Designing a minibinder against 2-amino-4-hydroxy-6-hydroxymethyldihydropteridine pyrophosphokinase

The target, from Alphaproteobacteria: MAEAVLSLGGNLGEPRATLARAVEVLCADAAVRLLARSSDYRTPPWGDTDQPAFVNLCILVDTSLSPHDLLARARSVETALGRDRVRERRWGPRTADIDIVSYGDAAGDVIIEDPDLVLPHPRAAERAFVLVPLAEIAPDHRLGGIAVRDLVARLDTSGITRLTSK

The starting binder: QRSEKERRAFLLLLVDFYDALLRRRRARRSGSGRHRALARLSNEELFARAKRKVEESRGQLSSETIKEILETMRDMLEEDEANQ

A model of the two together, with the target as the first chain:
């Protein structure tokens, strides 16, 4: 068994509902078990454009899947959500992004530098929209040897708002 | 409209199928004997397995939703072949 941190985000359609479905489907079998889920956060769009605000959240899971099989599961969930014809147009833009932030087992953190998968995620330590939700559920988690609470303290988190539970 | 139960079943069936497809792709690339049986499954065999799972859910899914699931699975197979 391993523990993994995943970051989920989206800004199209009804993102809170979409991400809730993503978590439910991602964790629907015994291979991926939800340990913790952050609140939803509203985050500003990158570059201060006319795009809708994003919703972001992090989860901590217990998993028997290898890092690549967990990535496959995440991509499968993204793809299935994009094919839900009731909620969006066929061939529409991606409604959710799911990233693996880190993956660790009893031997410690797993480091992967493959073309398709880099672990820990190379940019997570610089992203307030990842770190703020993660700090809610795992402030002592380390990325690159630095605790998430300390990484958050170094970043501009203005504009990020925790959303109330439904 | 698709009920929340029906939407959940729709998503779970597609995830299960796409997981199998991606794992087969990885098994074919790795050449590992450990996953040889998976690497050897044809598109027809993968689809037949998925179709049986869809049929097991027919009591909870409308005919239109079943048709959409199967069409989406065929699209996924075609996209995978194009990536070969």
């Amino acid at each position: 068994m391993a523990e993994a941190v995943l970051s989920l985000g989206g800004n199209l359609g009804e993102p809170r509902a979409t991400l809730a479905r993503a978590v439910e489907v991602l964790c629907a079998d015994a291979a991926v078990r939800l340990l913790a889920r952050s609140s939803d956060y509203r985050t500003p769009p990158w570059g201060d454009t006319d795009q809708p605000a994003f919703v972001n959240l992090c989860i901590l899971v217990d998993t028997s899947l290898s890092p690549h099989d967990l990535l496959a599961r995440a991509r499968s969930v993204e793809t299935a959500l994009g094919r839900d014809r009731v909620r969006e147009r066929r061939w529409g833009p991606r409604t959710a992004d799911i990233d693996i932030v880190s993956y660790g087992d009893a031997a410690g953190d797993v480091i992967i530098e493959d073309p398709d998968l880099v672990l820990p995620h190379p940019r997570a330590a610089e992203r307030a929209f990842v770190l703020v939700p993660l700090a809610e559920i795992a402030p002592d988690h380390r990325l690159g040897g630095i605790a998430v609470r300390d990484l958050v303290a170094r970043l501009d988190t203005s504009g990020i708002t925790r959303l109330t539970s439904k | 409209q698709r009920s929340e139960k029906e939407r959940r079943a729709f998503l779970l069936l597609l995830v299960d199928f796409y997981d199998a497809l991606l794992r087969r792709r990885r098994a074919r690339r790795s050449g590992s004997g450990r996953h040889r049986a998976l690497a050897r499954l044809s598109n027809e065999e993968l689809f037949a397995r998925a179709k049986r799972k869809v049929e097991e859910s027919r009591g909870q899914l409308s005919s239109e939703t079943i048709k959409e699931i199967l069409e989406t699975m065929r699209d996924m197979l075609e996209e995978d072949e194009a990536n070969q």

All structures and binding outcomes here are computed predictions, and none has been measured.

1. How does the starting binder fare with p.Leu14Tyr and p.Tyr18Thr? Prediction: It is a far poorer predicted binder. In the binder's first helix, Leu14 packs against target Ala80, and Tyr18 against target Ser76 and Thr79. The edited design has no reliable pose. Crowding at 14 or lost coverage at 18 could be responsible.

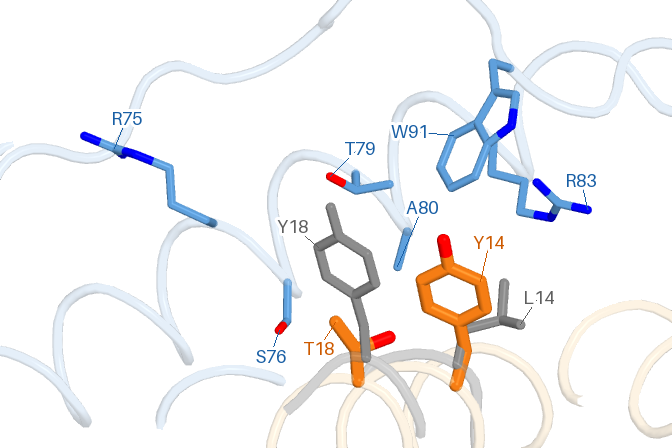
Edits p.Leu14Tyr and p.Tyr18Thr near target Ser76, Thr79 and Ala80, with old side chains gray, new ones orange and target residues blue. Throughout, dashed lines are the polar contacts of just the one model drawn; the text follows the consensus of the predictions, so the two can differ.

2. What does p.Leu41Met do in a binder loop? Prediction: Predicted affinity is essentially unchanged. Neither side chain makes lasting contact with the target, which probably explains the indifference. The starting sequence remains the working design.

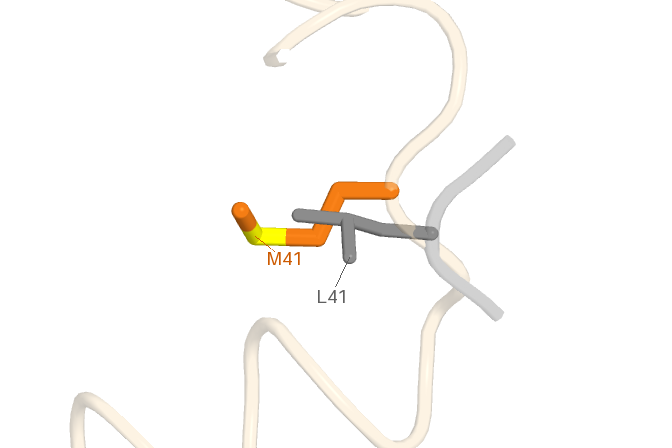
Edit p.Leu41Met, with no target residue near enough to draw.

3. What follows from p.Leu22Ala in the first helix? Prediction: The design is about level by the score and is not adopted. Leu22 rests against target Ala72, which alanine only grazes, so this small hydrophobic contact appears dispensable.

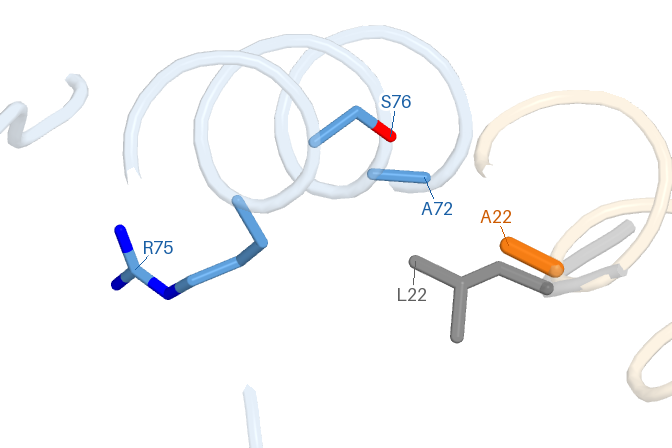
Edit p.Leu22Ala beside target Ala72, Arg75 and Ser76.

4. How do p.Arg8Gln and p.Glu68Ala affect the design? Prediction: They are expected to reduce affinity and are dropped. Binder Arg8 forms a salt bridge with target Glu24, and Glu68, in the binder's fourth helix, forms one with target Arg85. The neutral replacements lose these pairings, and either loss could matter.

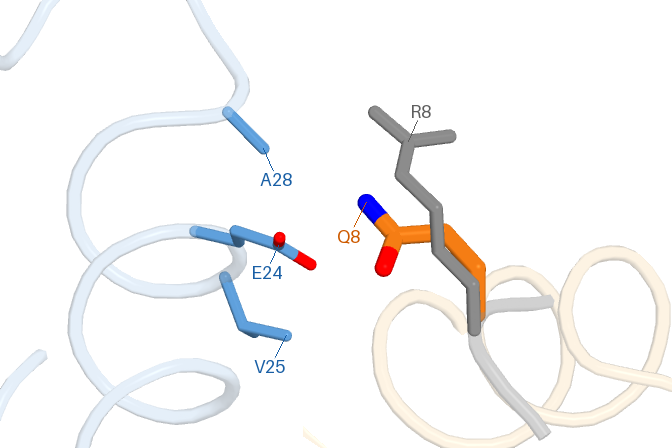
Edit p.Arg8Gln near target Glu24, Val25 and Ala28.

5. What happens with p.Arg8Lys and p.Leu11Glu? Prediction: The design is much less likely to bind, by the model, and finds no dependable pose. Lysine keeps the charge that pairs with target Glu24, whereas glutamate puts a charge where Leu11 packs against target Val25, Ala80 and Leu81. Chemistry makes the latter more suspect, but this design cannot separate them.

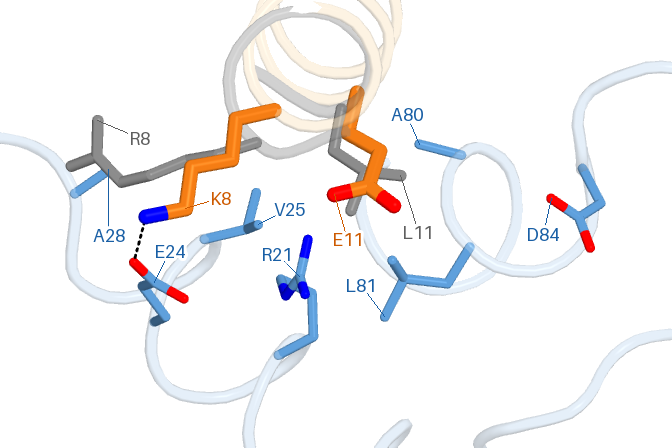
Edits p.Arg8Lys and p.Leu11Glu near target Glu24, Val25, Ala80 and Leu81.

6. What is the effect of p.Arg7Gln? Prediction: Predicted affinity holds about steady, and the working design stays. Binder Arg7 forms a salt bridge with target Asp84 but lies near the like-charged target Arg21. Glutamine hydrogen-bonds to Asp84 instead, so relief from repulsion may offset the lost bridge.

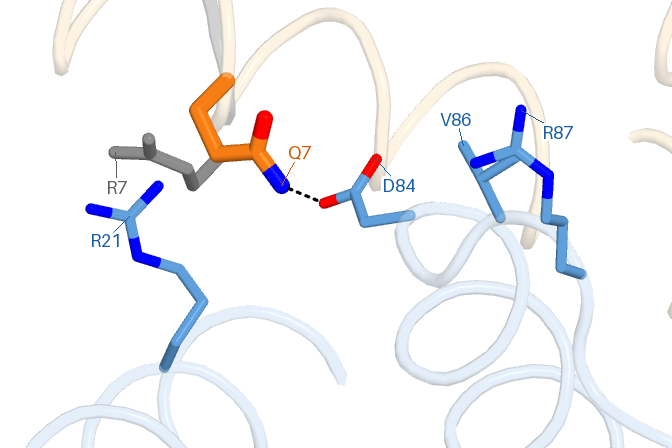
Edit p.Arg7Gln near target Arg21 and Asp84.

7. How does p.Asp19Ser compare? Prediction: It is a far better predicted binder and becomes the working design. Binder Asp19 packs and forms a salt bridge with target Arg73, and hydrogen-bonds to target Ser76. Serine keeps only the bonding to Ser76. The contacts alone do not explain the gain, though a small, neutral side chain may cost less to shield from water against this helix.

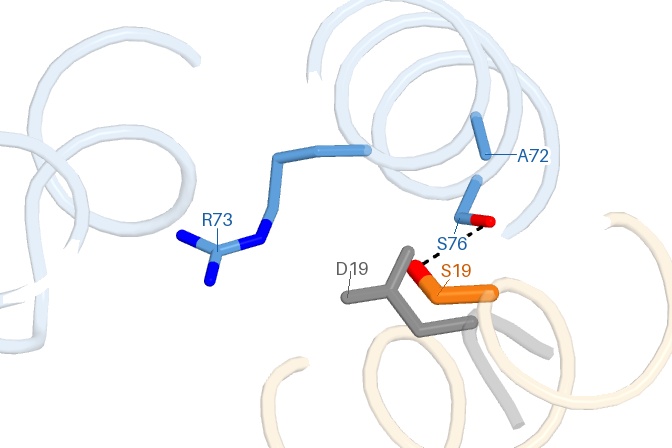
Edit p.Asp19Ser beside target Ala72, Arg73 and Ser76.

8. What do p.Tyr18Trp and p.Ser19Val do to the new working design? Prediction: Predicted affinity falls sharply. Trp18 retains tyrosine's packing on target Ser76 and Thr79 and adds a hydrogen bond to Thr79. Val19 keeps the backbone hydrogen bond to Ser76 but lacks serine's hydroxyl bond. That loss or the added bulk at either position may be the cause.

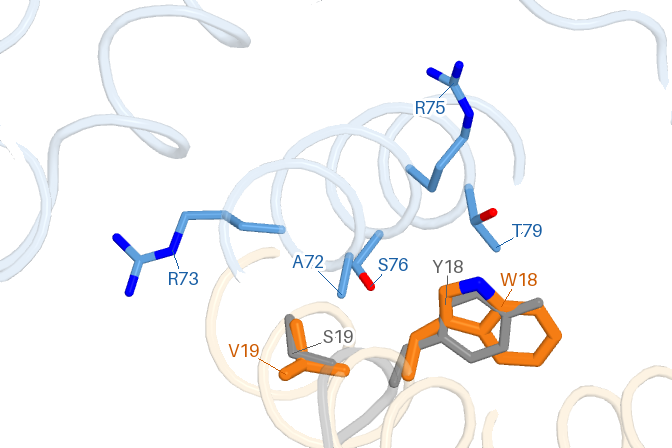
Edits p.Tyr18Trp and p.Ser19Val near target Arg73, Ser76 and Thr79.

9. What comes of p.Arg7Pro with p.Met76Asn? Prediction: The design is far inferior by the score. Proline removes Arg7's closeness to target Arg21, but binder Glu4 also loses its bridge to that residue. In the fourth helix, binder position 76 only brushes the target before and after. Proline plausibly distorts the first helix, although asparagine may also weaken the fold.

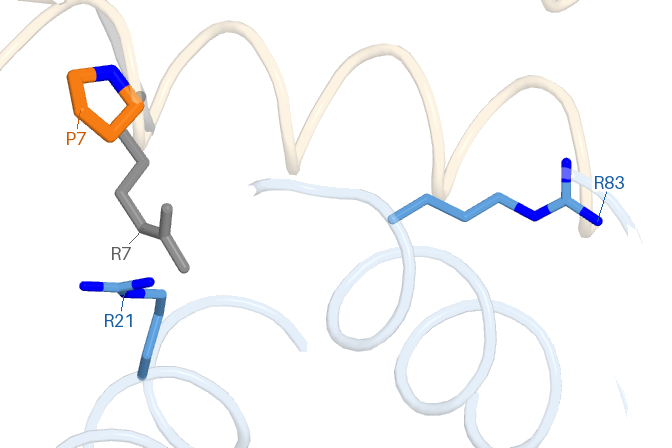
Edit p.Arg7Pro near target Arg21 and Arg83.

10. How does the working design respond to p.Val15Ala? Prediction: The edit is expected to reduce affinity greatly, and no trustworthy pose emerges. Binder Val15 sits against Val25, Ser76 and Val77, where target helices meet. Alanine is probably too small to fill that space.

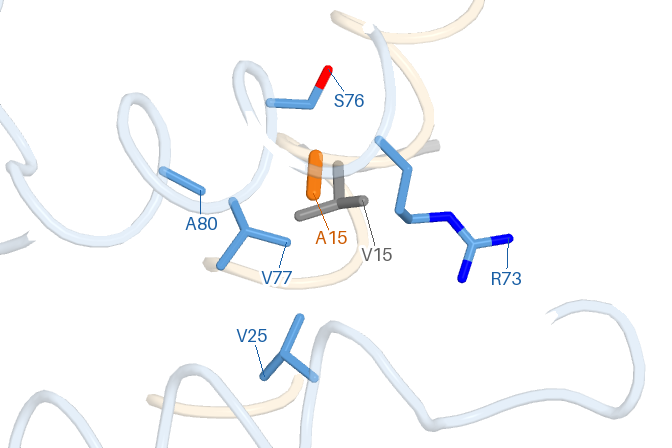
Edit p.Val15Ala, laid onto the earlier design's pose, near target Val25, Ser76 and Val77.

11. What about p.Leu11Met together with p.Val15Asp? Prediction: This is a much poorer predicted binder, with no settled pose. Leu11 and Val15 cover neighbouring parts of the target's largely hydrophobic patch around Val25. Methionine stays nonpolar, while aspartate would bury a charge near target Val77. That is the likelier problem, though neither edit is tested alone.

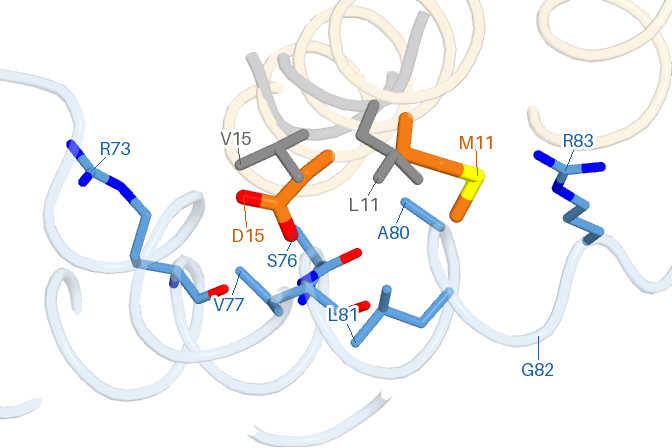
Edits p.Leu11Met and p.Val15Asp, laid onto the earlier design's pose, near target Val77, Ala80 and Leu81.

12. What does p.Leu11Glu do by itself? Prediction: Predicted affinity drops steeply. Leucine packs against target Arg21, Val25, Ala80 and Leu81. Glutamate gains a salt bridge to Arg21 and still reaches Val25 and Leu81, but loses Ala80. The bridge apparently cannot repay the cost of placing a charge on a nonpolar surface, and this edit may suffice to explain design 5.

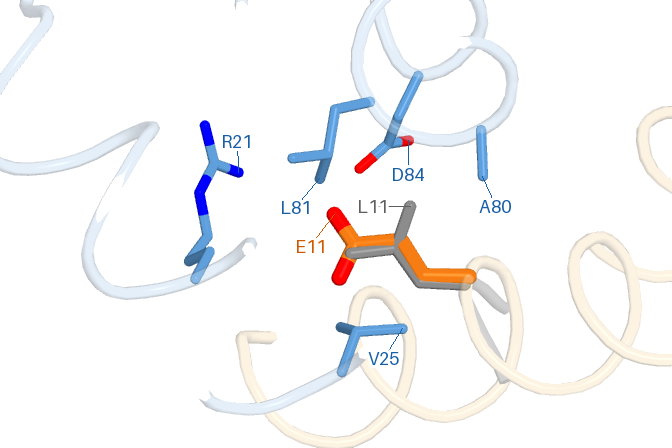
Edit p.Leu11Glu among target Arg21, Val25, Ala80 and Leu81.

13. How does p.Arg8Ala fare? Prediction: The design is less likely to bind, by the model. Arginine's salt bridge to target Glu24 disappears, and alanine merely skims target Arg21. Binder Arg2 gains a bridge to target Asp84, seemingly without compensating. As design 4 hints, the pairing with Glu24 appears useful.

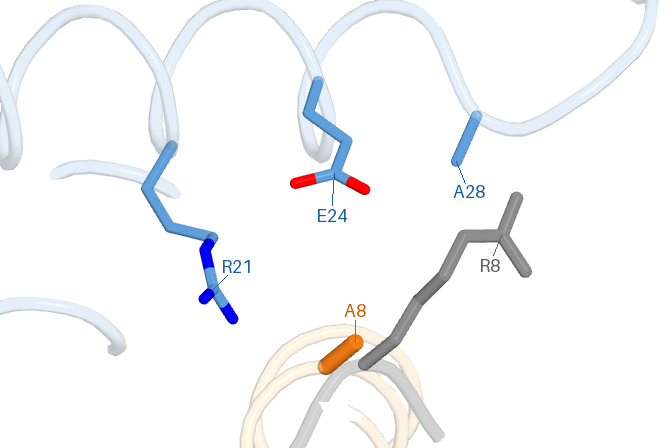
Edit p.Arg8Ala near target Arg21, Glu24 and Ala28.

14. What results from p.Arg23Gly and p.Glu71Gln? Prediction: The design is inferior by the score. Binder Arg23 packs and forms a salt bridge with target Asp69, while glycine makes no lasting contact and tends to loosen a helix. Binder position 71 has no steady target contact in either form, so the edit at 23 is the likelier, though unproven, cause.

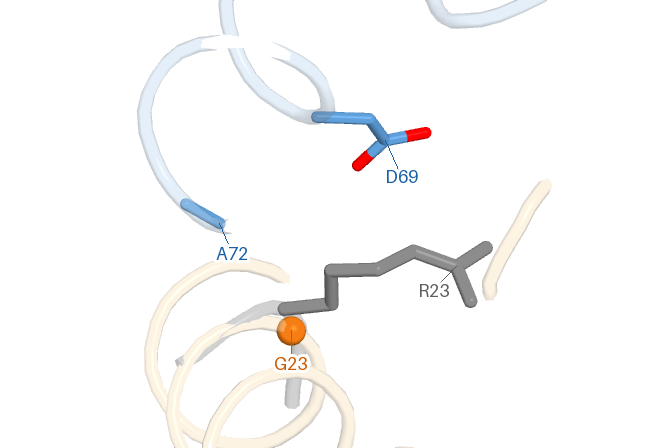
Edit p.Arg23Gly near target Asp69 and Ala72.

15. What does p.Glu4Ala change? Prediction: Predicted affinity is about the same, and the edit is not retained. Glu4, near the start of the first helix, forms a salt bridge with target Arg21 that alanine cannot. Such a peripheral bridge may add little because water competes for the charges.

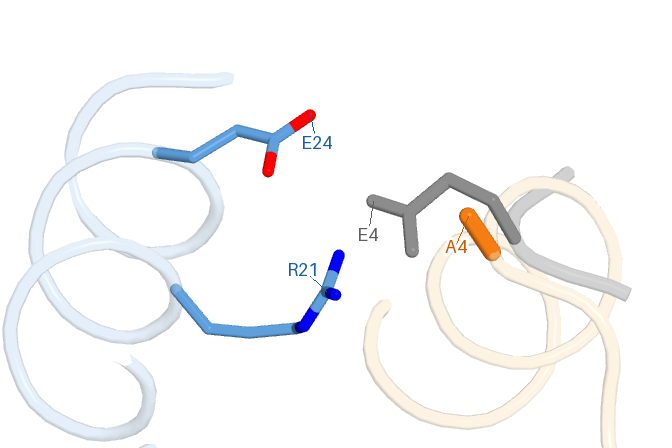
Edit p.Glu4Ala near target Arg21 and Glu24.

16. How do p.Glu4Asp and p.Tyr18His compare? Prediction: Predicted affinity rises, and both edits join the working design. Asp4 preserves the bridge to target Arg21. His18 packs on target Ser76 and Thr79 as tyrosine does and adds a hydrogen bond to Ser76, while binder Ser19 keeps only its backbone bond there. A compact polar ring may suit these hydroxyl-bearing residues, but the gain cannot be assigned to either edit alone.

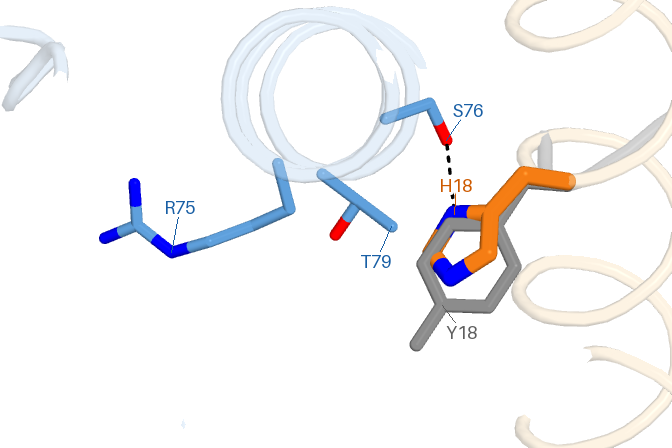
Edit p.Tyr18His beside target Arg75, Ser76 and Thr79.

17. What does p.Val15Ala do in this background? Prediction: It gives a poorer predicted binder, though the drop is milder than in design 10. Alanine still packs against target Ser76 and Val77 but no longer reaches Val25, suggesting that valine's branches are needed to span the target helices. Val15 stays.

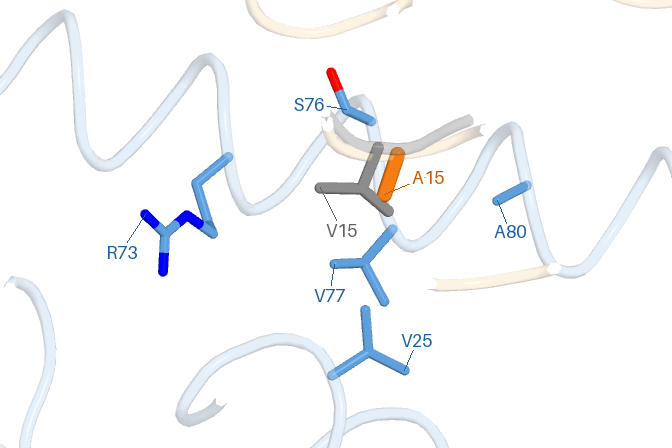
Edit p.Val15Ala near target Val25, Ser76 and Val77.

The best design overall is design 16, which carries p.Glu4Asp, p.Tyr18His and p.Asp19Ser. It is a far better predicted binder than the start, with a confidently modelled interface.

Its sequence: QRSDKERRAFLLLLVDFHSALLRRRRARRSGSGRHRALARLSNEELFARAKRKVEESRGQLSSETIKEILETMRDMLEEDEANQ

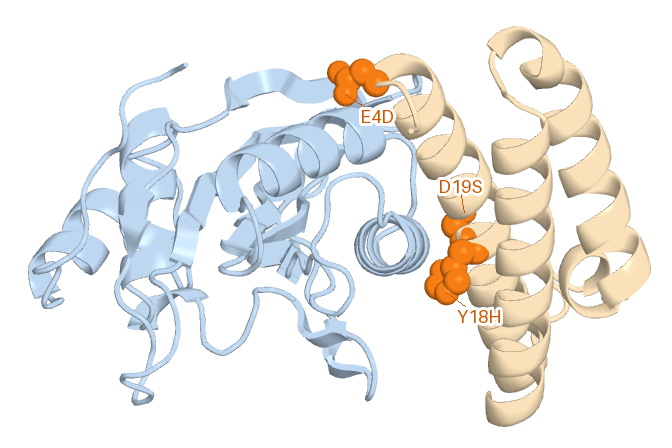
The final complex, with the target pale blue, the binder pale orange and side chains that differ from the start as orange spheres.

The predictions favor a binder whose first helix lays nonpolar side chains across target Val25, Val77, Ala80 and Leu81, with Leu11 and Val15 at the centre. Beside target Ser76, they favor a small, neutral hydrogen-bonding residue at binder position 19, where serine gives the largest gain. At 18, histidine accompanied by Asp4 is preferred to tyrosine.

Around this core, the predictions support Arg8 facing target Glu24 and, less certainly, Arg23 facing target Asp69. Binder positions 4, 22 and 41 tolerate the single edits tried, as does 7 with glutamine. The predictions argue against a negative charge at 11 or a smaller side chain at 15. Evidence from paired edits also cautions against aspartate at 15 and against proline or glycine within the binding helix.